The surface this binder covers is a patchwork: a short helix, parts of several strands and some glycine-rich loops, with aromatic side chains set among exposed backbone groups. It belongs to 4-diphosphocytidyl-2C-methyl-D-erythritol synthase from Nitrosopumilaceae, and our 63-residue minibinder meets it with two helices.

Target sequence: MIGLVMAGGRGSRMGGAEKLLLPRGDPSVMRVVGALRGAGLRVRAVASGSAPRTRQVLLDAGVDVLDSPGAGYPADLGLALSGIDGPALVVPGDAALMDAAMAREITGLLDRSAWTSVVSTVGFLRGAGLAPGPPAGAGLCYTGISVVGMDARGGYPERLRVVDDRRAAFNINSGRDLALLGAADDLAVDPGL

Starting binder: MTEEEKKRHVEFFRIMLGQYGKHNGNDDLSDEEIREMVKAYLEVLGIDFDADELFEEVMKLRQ

A model of the two together, with the target as the first chain:
Amino acid sequence: MIGLVMAGGRGSRMGGAEKLLLPRGDPSVMRVVGALRGAGLRVRAVASGSAPRTRQVLLDAGVDVLDSPGAGYPADLGLALSGIDGPALVVPGDAALMDAAMAREITGLLDRSAWTSVVSTVGFLRGAGLAPGPPAGAGLCYTGISVVGMDARGGYPERLRVVDDRRAAFNINSGRDLALLGAADDLAVDPGL
Amino acid sequence: MTEEEKKRHVEFFRIMLGQYGKHNGNDDLSDEEIREMVKAYLEVLGIDFDADELFEEVMKLRQ
């Protein structure tokens, strides 16, 4: 199983900042890489020219980087999946609370014949003070995490699996999310990040 | 391309729009942005699927 870290595209910026490099001094994208490596996975980051500082940080750290055209998430992930022969764990680079134990647990959701989408309940998200993601079904929201079976790389059939845990459900999209990481001032100090 | 293969591309795109919205913290993609993503998906991967057809099928699933 390969770990794919999604590290580019339209959603990679907060104003003028590349959000995957937040918190300052402990970049989210490198937390995700470290978590997947700690789970025993080879890691490939999917990066583009839309997030050039993030791409350079990954390269400088010796991460295997696949350059994508930055043509949108479906094209970028589709390209990444076409270049692998096995199952994949797909994690967004802004999943800043991901750790090795959670990543290892999520790999256990692998079904070689399914596209497993990791989802959270609306009730859990409310109780945790997290914004809901897009709906995936009645009372369920996408986390951005997928476990892709070798025979289901075209997205069919999709299986939903509930993981009500902040390590899977958290992502960086706002100053409030940075405050939850203890990094509320990071945008104010360097507006270019 | 078979009808089963077309269905797989439609489902893949639907899943990706759901997962993509999580990264943005909302689903604020315009119809034009989605259409551009459809065209890029087909072009980058060399998929012989009509872009207008794929866009229309994807938009049906978002309702």

Every structure and binding effect here comes from computation, and nothing has been measured. Each mutant is compared with the parent sequence, meaning the best design so far, and its mutations carry forward only if it improves on that parent.

## Mutant 1

Binder K7 hydrogen-bonds to target Y156, and F12 lies against target P74, G78, W115 and G154. Binder N24 only grazes the surface, and D28 has no lasting contact. Do K7Y, F12Y, N24F and D28W do anything to binding at all?

Result: Not really, the prediction is neutral. Y12 adds hydrogen bonds to the target backbone and F24 reaches target R10, G11 and Y73, but Y7 loses the bond to Y156. Gains and losses may cancel.

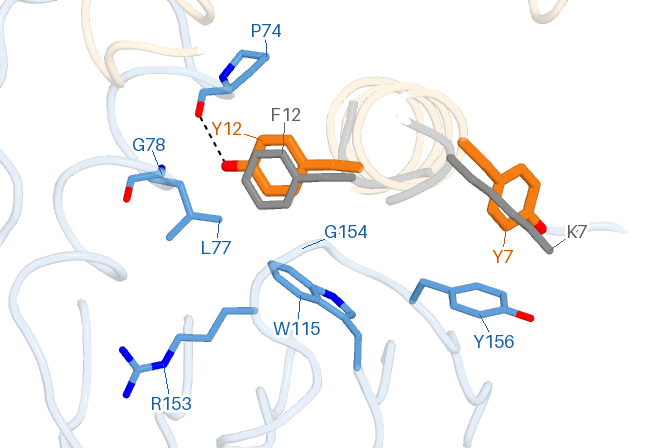
F12Y and K7Y near target P74, W115 and Y156, with old side chains gray, new ones orange and target residues blue. Each close-up shows one of several predicted models, with close polar atoms joined by dashes; the text goes by what most predictions agree on, which may be fewer bonds.

## Mutant 2

Binder F12 sits between target P74 and W115, while E33 forms a salt bridge with target R10. With F12Y and E33F, should we expect improvement?

Result: No, expect no meaningful change. Y12 again bonds to the backbone of target P74 and G78, and F33 leans on R10. New hydrogen bonds may merely repay the cost of taking a hydroxyl out of water.

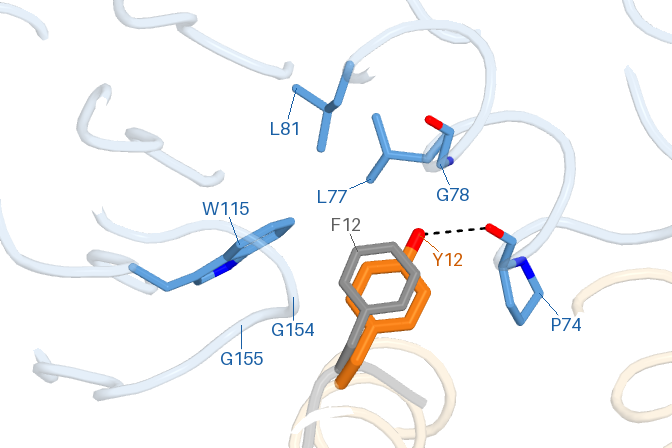
F12Y beside target P74, G78 and W115.

## Mutant 3

Binder Q19 touches target Y142 and hydrogen-bonds to target S146 and the G144 backbone. Would Q19L keep, gain or lose binding?

Result: It is predicted to lose binding. Leucine touches target Y73 and G144, but its side chain cannot form hydrogen bonds, which this parent seems to need here.

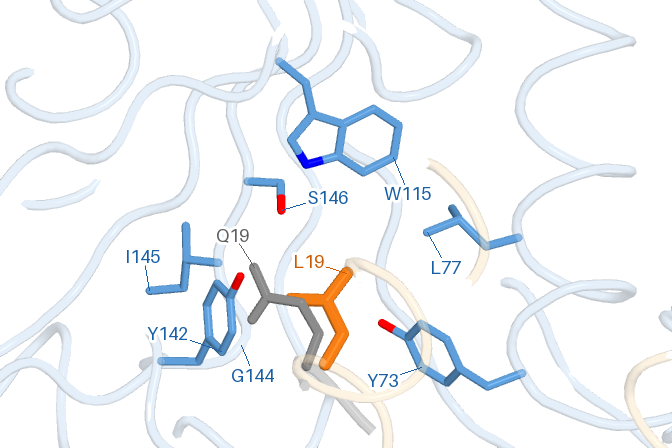
Q19L among target Y73, G144 and S146.

## Mutant 4

Binder R14 pairs with target E158 and bonds to Y142, while M16 nestles among target Y73, P74, L77 and W115. Would R14Q with M16K raise or lower binding?

Result: Lower it sharply, the model predicts. Q14 loses hold of the target, and K16 puts a charge among methionine's hydrophobic neighbours. Burying that charge is probably costly, though either mutation could contribute.

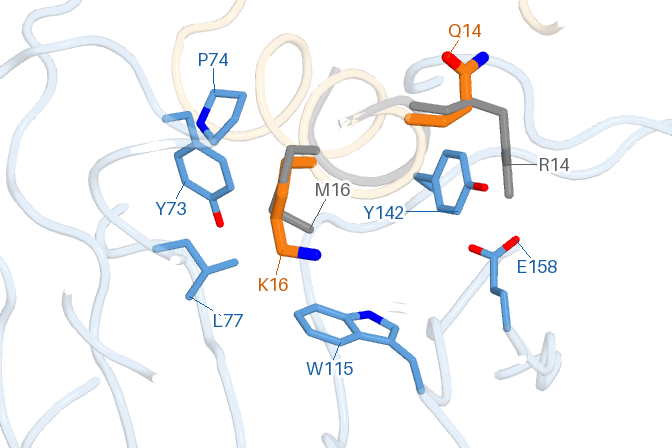
M16K and R14Q with target Y73, L77, W115 and E158.

## Mutant 5

Binder E4 brushes target Y156, and F13 rests on target P74. Are E4Q and F13Y together positive, negative or null for affinity?

Result: Negative, by prediction. Y13 still touches P74, and Q4 has no stable partner. Elsewhere, binder K7, F12 and K22 each lose some contact, for no obvious local reason.

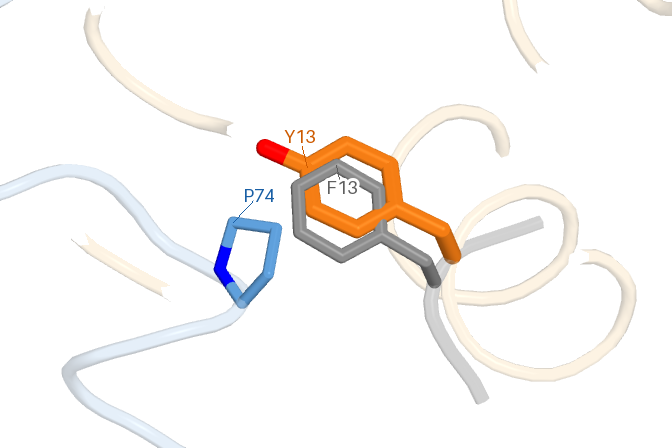
F13Y next to target P74.

## Mutant 6

Binder M16 sits by target W115, H23 touches target P92, Y41 covers target P74 and A75, and L45 meets target G78 and L79. Do M16F, H23Y, Y41V and L45Y affect binding at all?

Result: Yes, they weaken predicted binding. The binder shifts its pose, F16 loses W115, Y23 loses P92, and Y45 reaches W115. The larger side chains may not fit together, but none can be blamed alone.

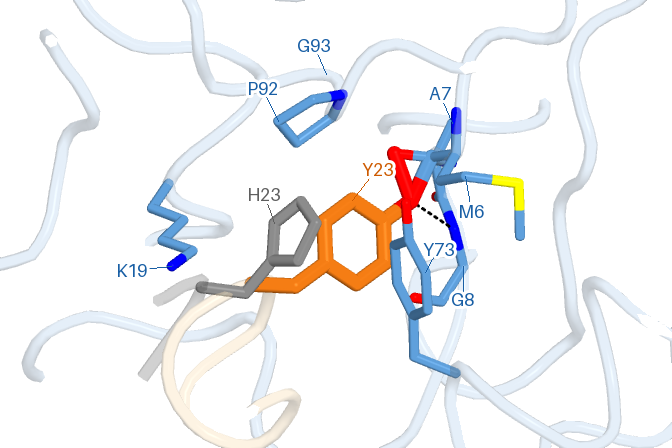
H23Y near target M6, Y73 and P92.

## Mutant 7

Binder R8 skims target G154 and Y156, and I15 contacts target W115, G155 and E158. Should R8S with I15L improve the binder?

Result: No, expect about the same. L15 keeps those neighbours and adds target Y142, so the hydrophobic swap seems tolerated, even though binder R14 loses its hydrogen bond to Y142 and Q19 its bond to target G144.

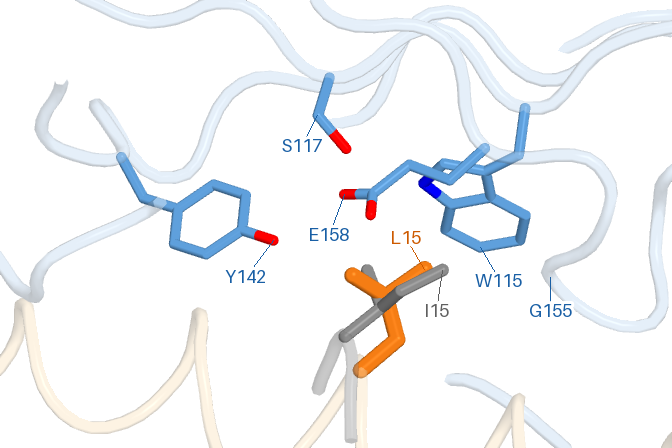
I15L with target W115, Y142 and E158.

## Mutant 8

Binder M16 touches target Y73 and its hydrophobic neighbours, N24 grazes target G11, E33 pairs with target R10, and Y41 lies over target P74 and A75. Would M16Y, N24T, E33Q and Y41W keep, gain or lose binding?

Result: A large loss is predicted. T24 settles against G11, but Y16 loses Y73, W41 loses A75, and the salt bridge disappears. Every mutant replacing M16 has declined, suggesting that flexible, nonpolar methionine suits this spot, although it never changes alone.

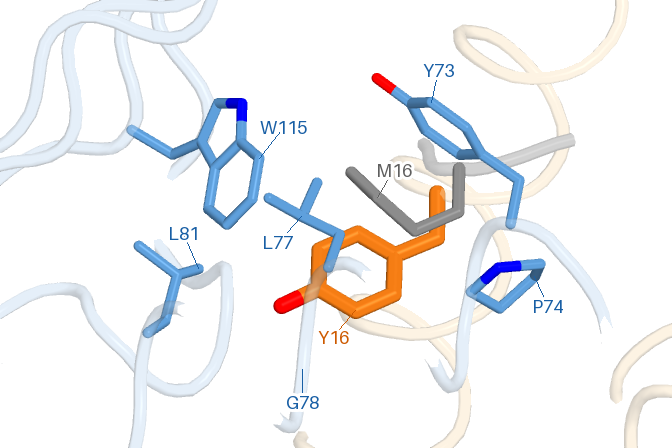
M16Y among target Y73, P74, L77 and W115.

## Mutant 9

Binder H23 touches target P92 and bonds through its backbone to target K19, while L29, in a loop, brushes target R10. Would H23Y with L29P raise or lower binding?

Result: Raise it, the model predicts, and this becomes the parent sequence. Y23 fits against target M6, Y73 and P92 and hydrogen-bonds to the G144 backbone. That fuller fit is a plausible cause, though P29, with no lasting contact, could help by stiffening the loop. Y23 lacks these contacts in mutant 6, so context appears to matter.

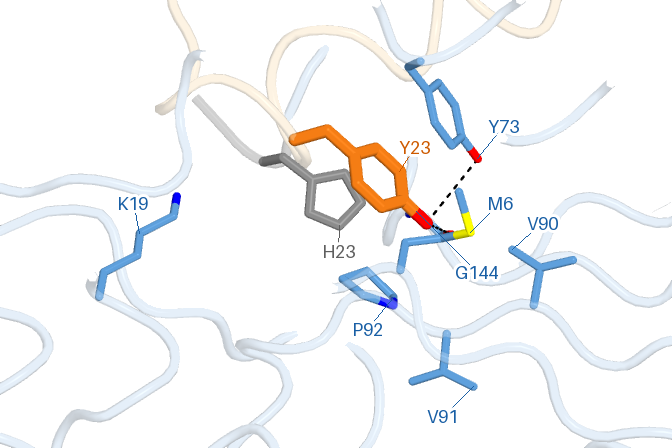
H23Y with target M6, Y73, P92 and G144.

## Mutant 10

Binder R8 skims target G154, F12 spans target P74 and W115, K22 bonds to target A169 and N171, and N24 touches target G11. Are R8E, F12L, K22R and N24A positive, negative or null for affinity?

Result: Null, by prediction. E8 contacts G154, L12 keeps W115 but loses P74, and A24 makes only faint contact. R22 bonds to the backbone of target T143 and F170, so one long, positive side chain may stand in for another.

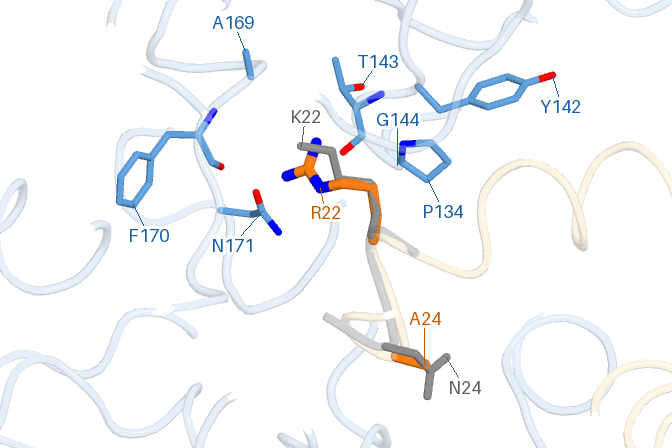
K22R and N24A, shown with target T143, F170 and N171.

## Mutant 11

Binder E11 touches target Y156 and sits near target E158, another negative charge. Does E11S do anything to binding?

Result: Not really, it is neutral in the model. Serine removes the like-charge pairing and bonds to the target G155 backbone. Perhaps water already screens the repulsion, leaving little to gain.

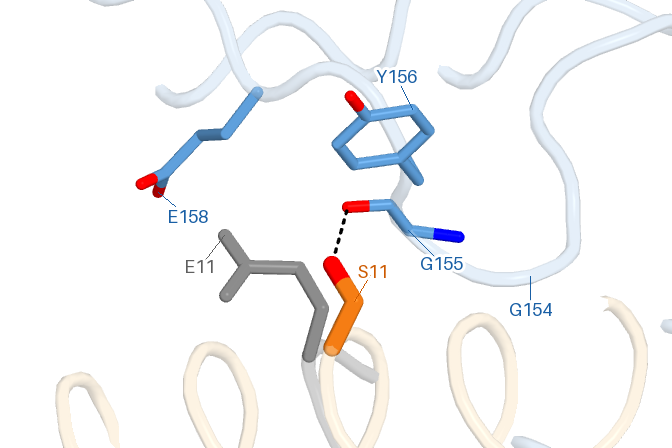
E11S beside target G155, Y156 and E158.

## Mutant 12

Binder E11 rests on target Y156, R14 pairs with target E158, N24 touches target G11, and A40 meets target A71. Should we expect improvement from E11D, R14E, N24A and A40G?

Result: No, expect a decline. Those contacts all fade or vanish. Reversing the charge facing E158 probably hurts, and glycine may also loosen the second helix.

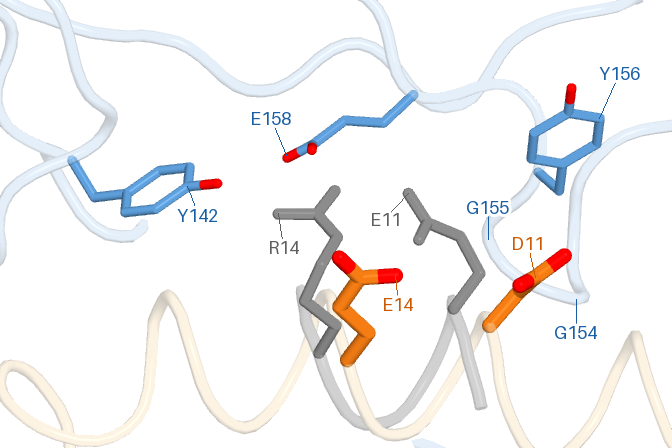
E11D and R14E near target Y142, Y156 and E158.

## Mutant 13

Binder Y23 sits among target M6, Y73 and P92, and L45 touches target G78. Would Y23R with L45Y keep, gain or lose binding?

Result: It is expected to lose a great deal. R23 bonds to the target G8 backbone but gives up M6, Y73 and the bond to G144. Y45 adds bonds to the target G78 and L79 backbone. Losing the ring at position 23 is a likely cause, although L45Y also appears in the weakened mutant 6.

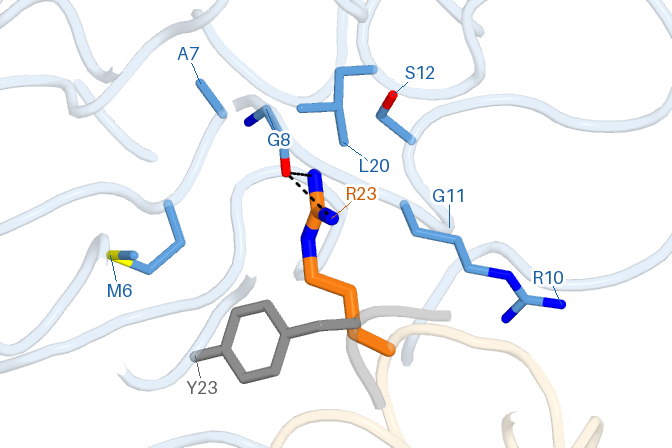
Y23R with target M6, G8 and R10.

## Mutant 14

Binder F12 contacts target P74, G78, W115 and G154, and V44 touches target P69, A75 and L79. Binder E4 and D27 have no stable partners. Would E4A, F12M, D27L and V44T raise or lower binding?

Result: Raise it, by prediction, so all four join the parent sequence. M12 lies against target W115 and Y156, T44 keeps P69 and L79, and A4 and L27 make little or no contact. Methionine may adapt better to the aromatic rings, but the contacts do not clearly explain the gain.

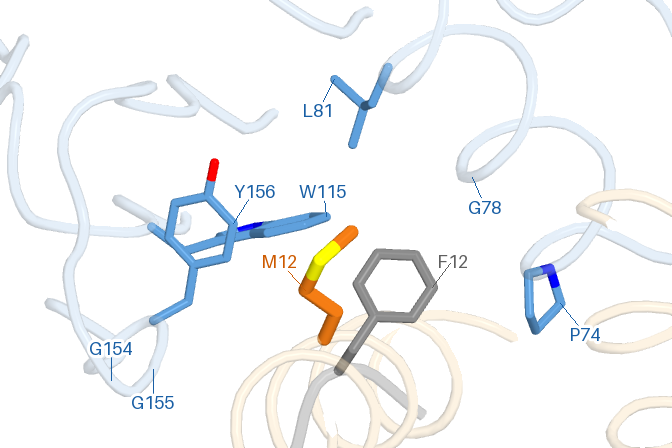
F12M among target P74, W115 and Y156.

## Mutant 15

Binder K22 bonds to target A169 and N171, while Y23 contacts target M6 and P92 and bonds to Y73 and G144. Are K22Y and Y23S positive, negative or null for affinity?

Result: Negative, the model predicts. Y22 remains well surrounded but loses the bonds to N171, and S23 has only a backbone bond to target K19. Serine is probably too small to fill the tyrosine's space, though K22Y may share the blame.

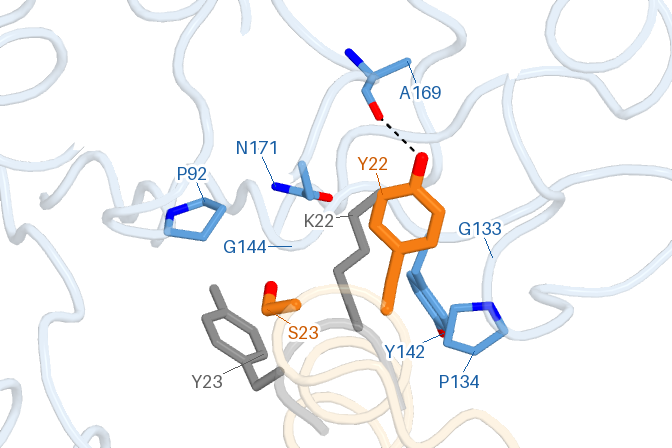
K22Y and Y23S with target P92, P134, G144 and N171.

## Mutant 16

Binder Y20 now makes only glancing contact with target Y73. Does Y20S do anything to binding at all?

Result: Yes, it strengthens predicted binding and enters the parent sequence. Serine also just grazes Y73, so contacts do not explain the gain. Removing a bulky, underused ring may let its neighbours settle.

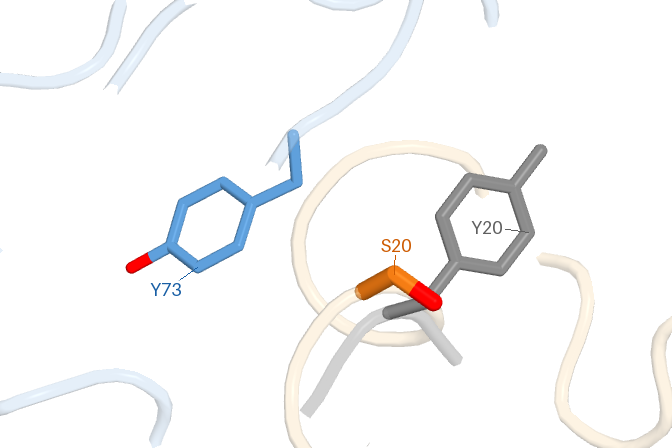
Y20S beside target Y73.

## Mutant 17

Binder Q19 now touches target Y73 and Y142 and hydrogen-bonds to target S117 and S146. Should Q19L improve this parent?

Result: No, expect no meaningful change. L19 trades hydrogen bonds for a place among target Y73, W115 and Y142. The same mutation is harmful in mutant 3, so the better aromatic packing here may offset the lost bonds.

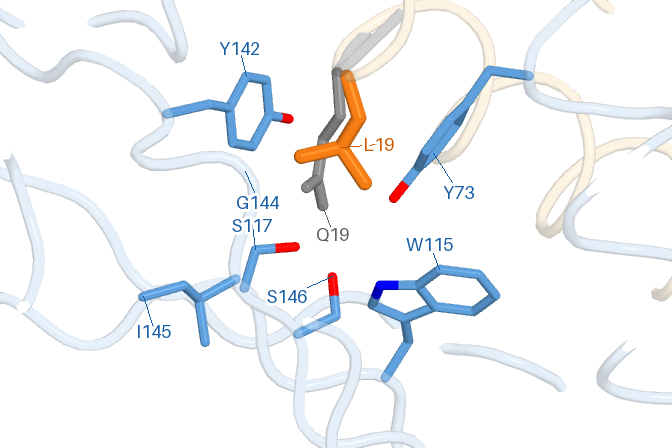
Q19L among target Y73, W115, S117, Y142 and S146.

## What this target wants

The best design is mutant 16, carrying E4A, F12M, Y20S, H23Y, D27L, L29P and V44T. Its predicted binding is far better than the starting binder's, and its interface is modelled with confidence.

Final sequence: MTEAEKKRHVEMFRIMLGQSGKYNGNLDPSDEEIREMVKAYLETLGIDFDADELFEEVMKLRQ

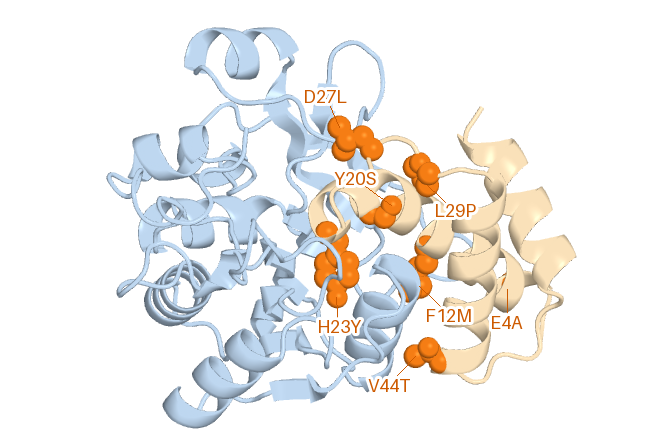
The final complex, with the target pale blue, the binder pale orange and side chains that differ from the start as orange spheres.

The predictions favor an interface carried mainly by the binder's first helix. They favor methionine at position 16, against target Y73, P74, L77 and W115, and tyrosine at 23, which ends up beside target M6 and Y73 and bonded to target G9 and D76. Nonpolar side chains suit binder positions 12, 13 and 15, and serine beats tyrosine at 20. Long, positive side chains seem suited to position 14, facing target E158, and position 22, near target N171. Glutamine is the safer choice at 19. From the second helix, binder M37, Y41, T44 and L45 add packing around target P74 to L79.

The predictions argue against a charge or a ring at binder position 16, replacing the tyrosine at 23, and removing the positive charge at 14, although each warning rests on combined mutations. Extra hydrogen bonds alone do not reliably improve predicted binding, and a mutation's effect can change with the parent that carries it.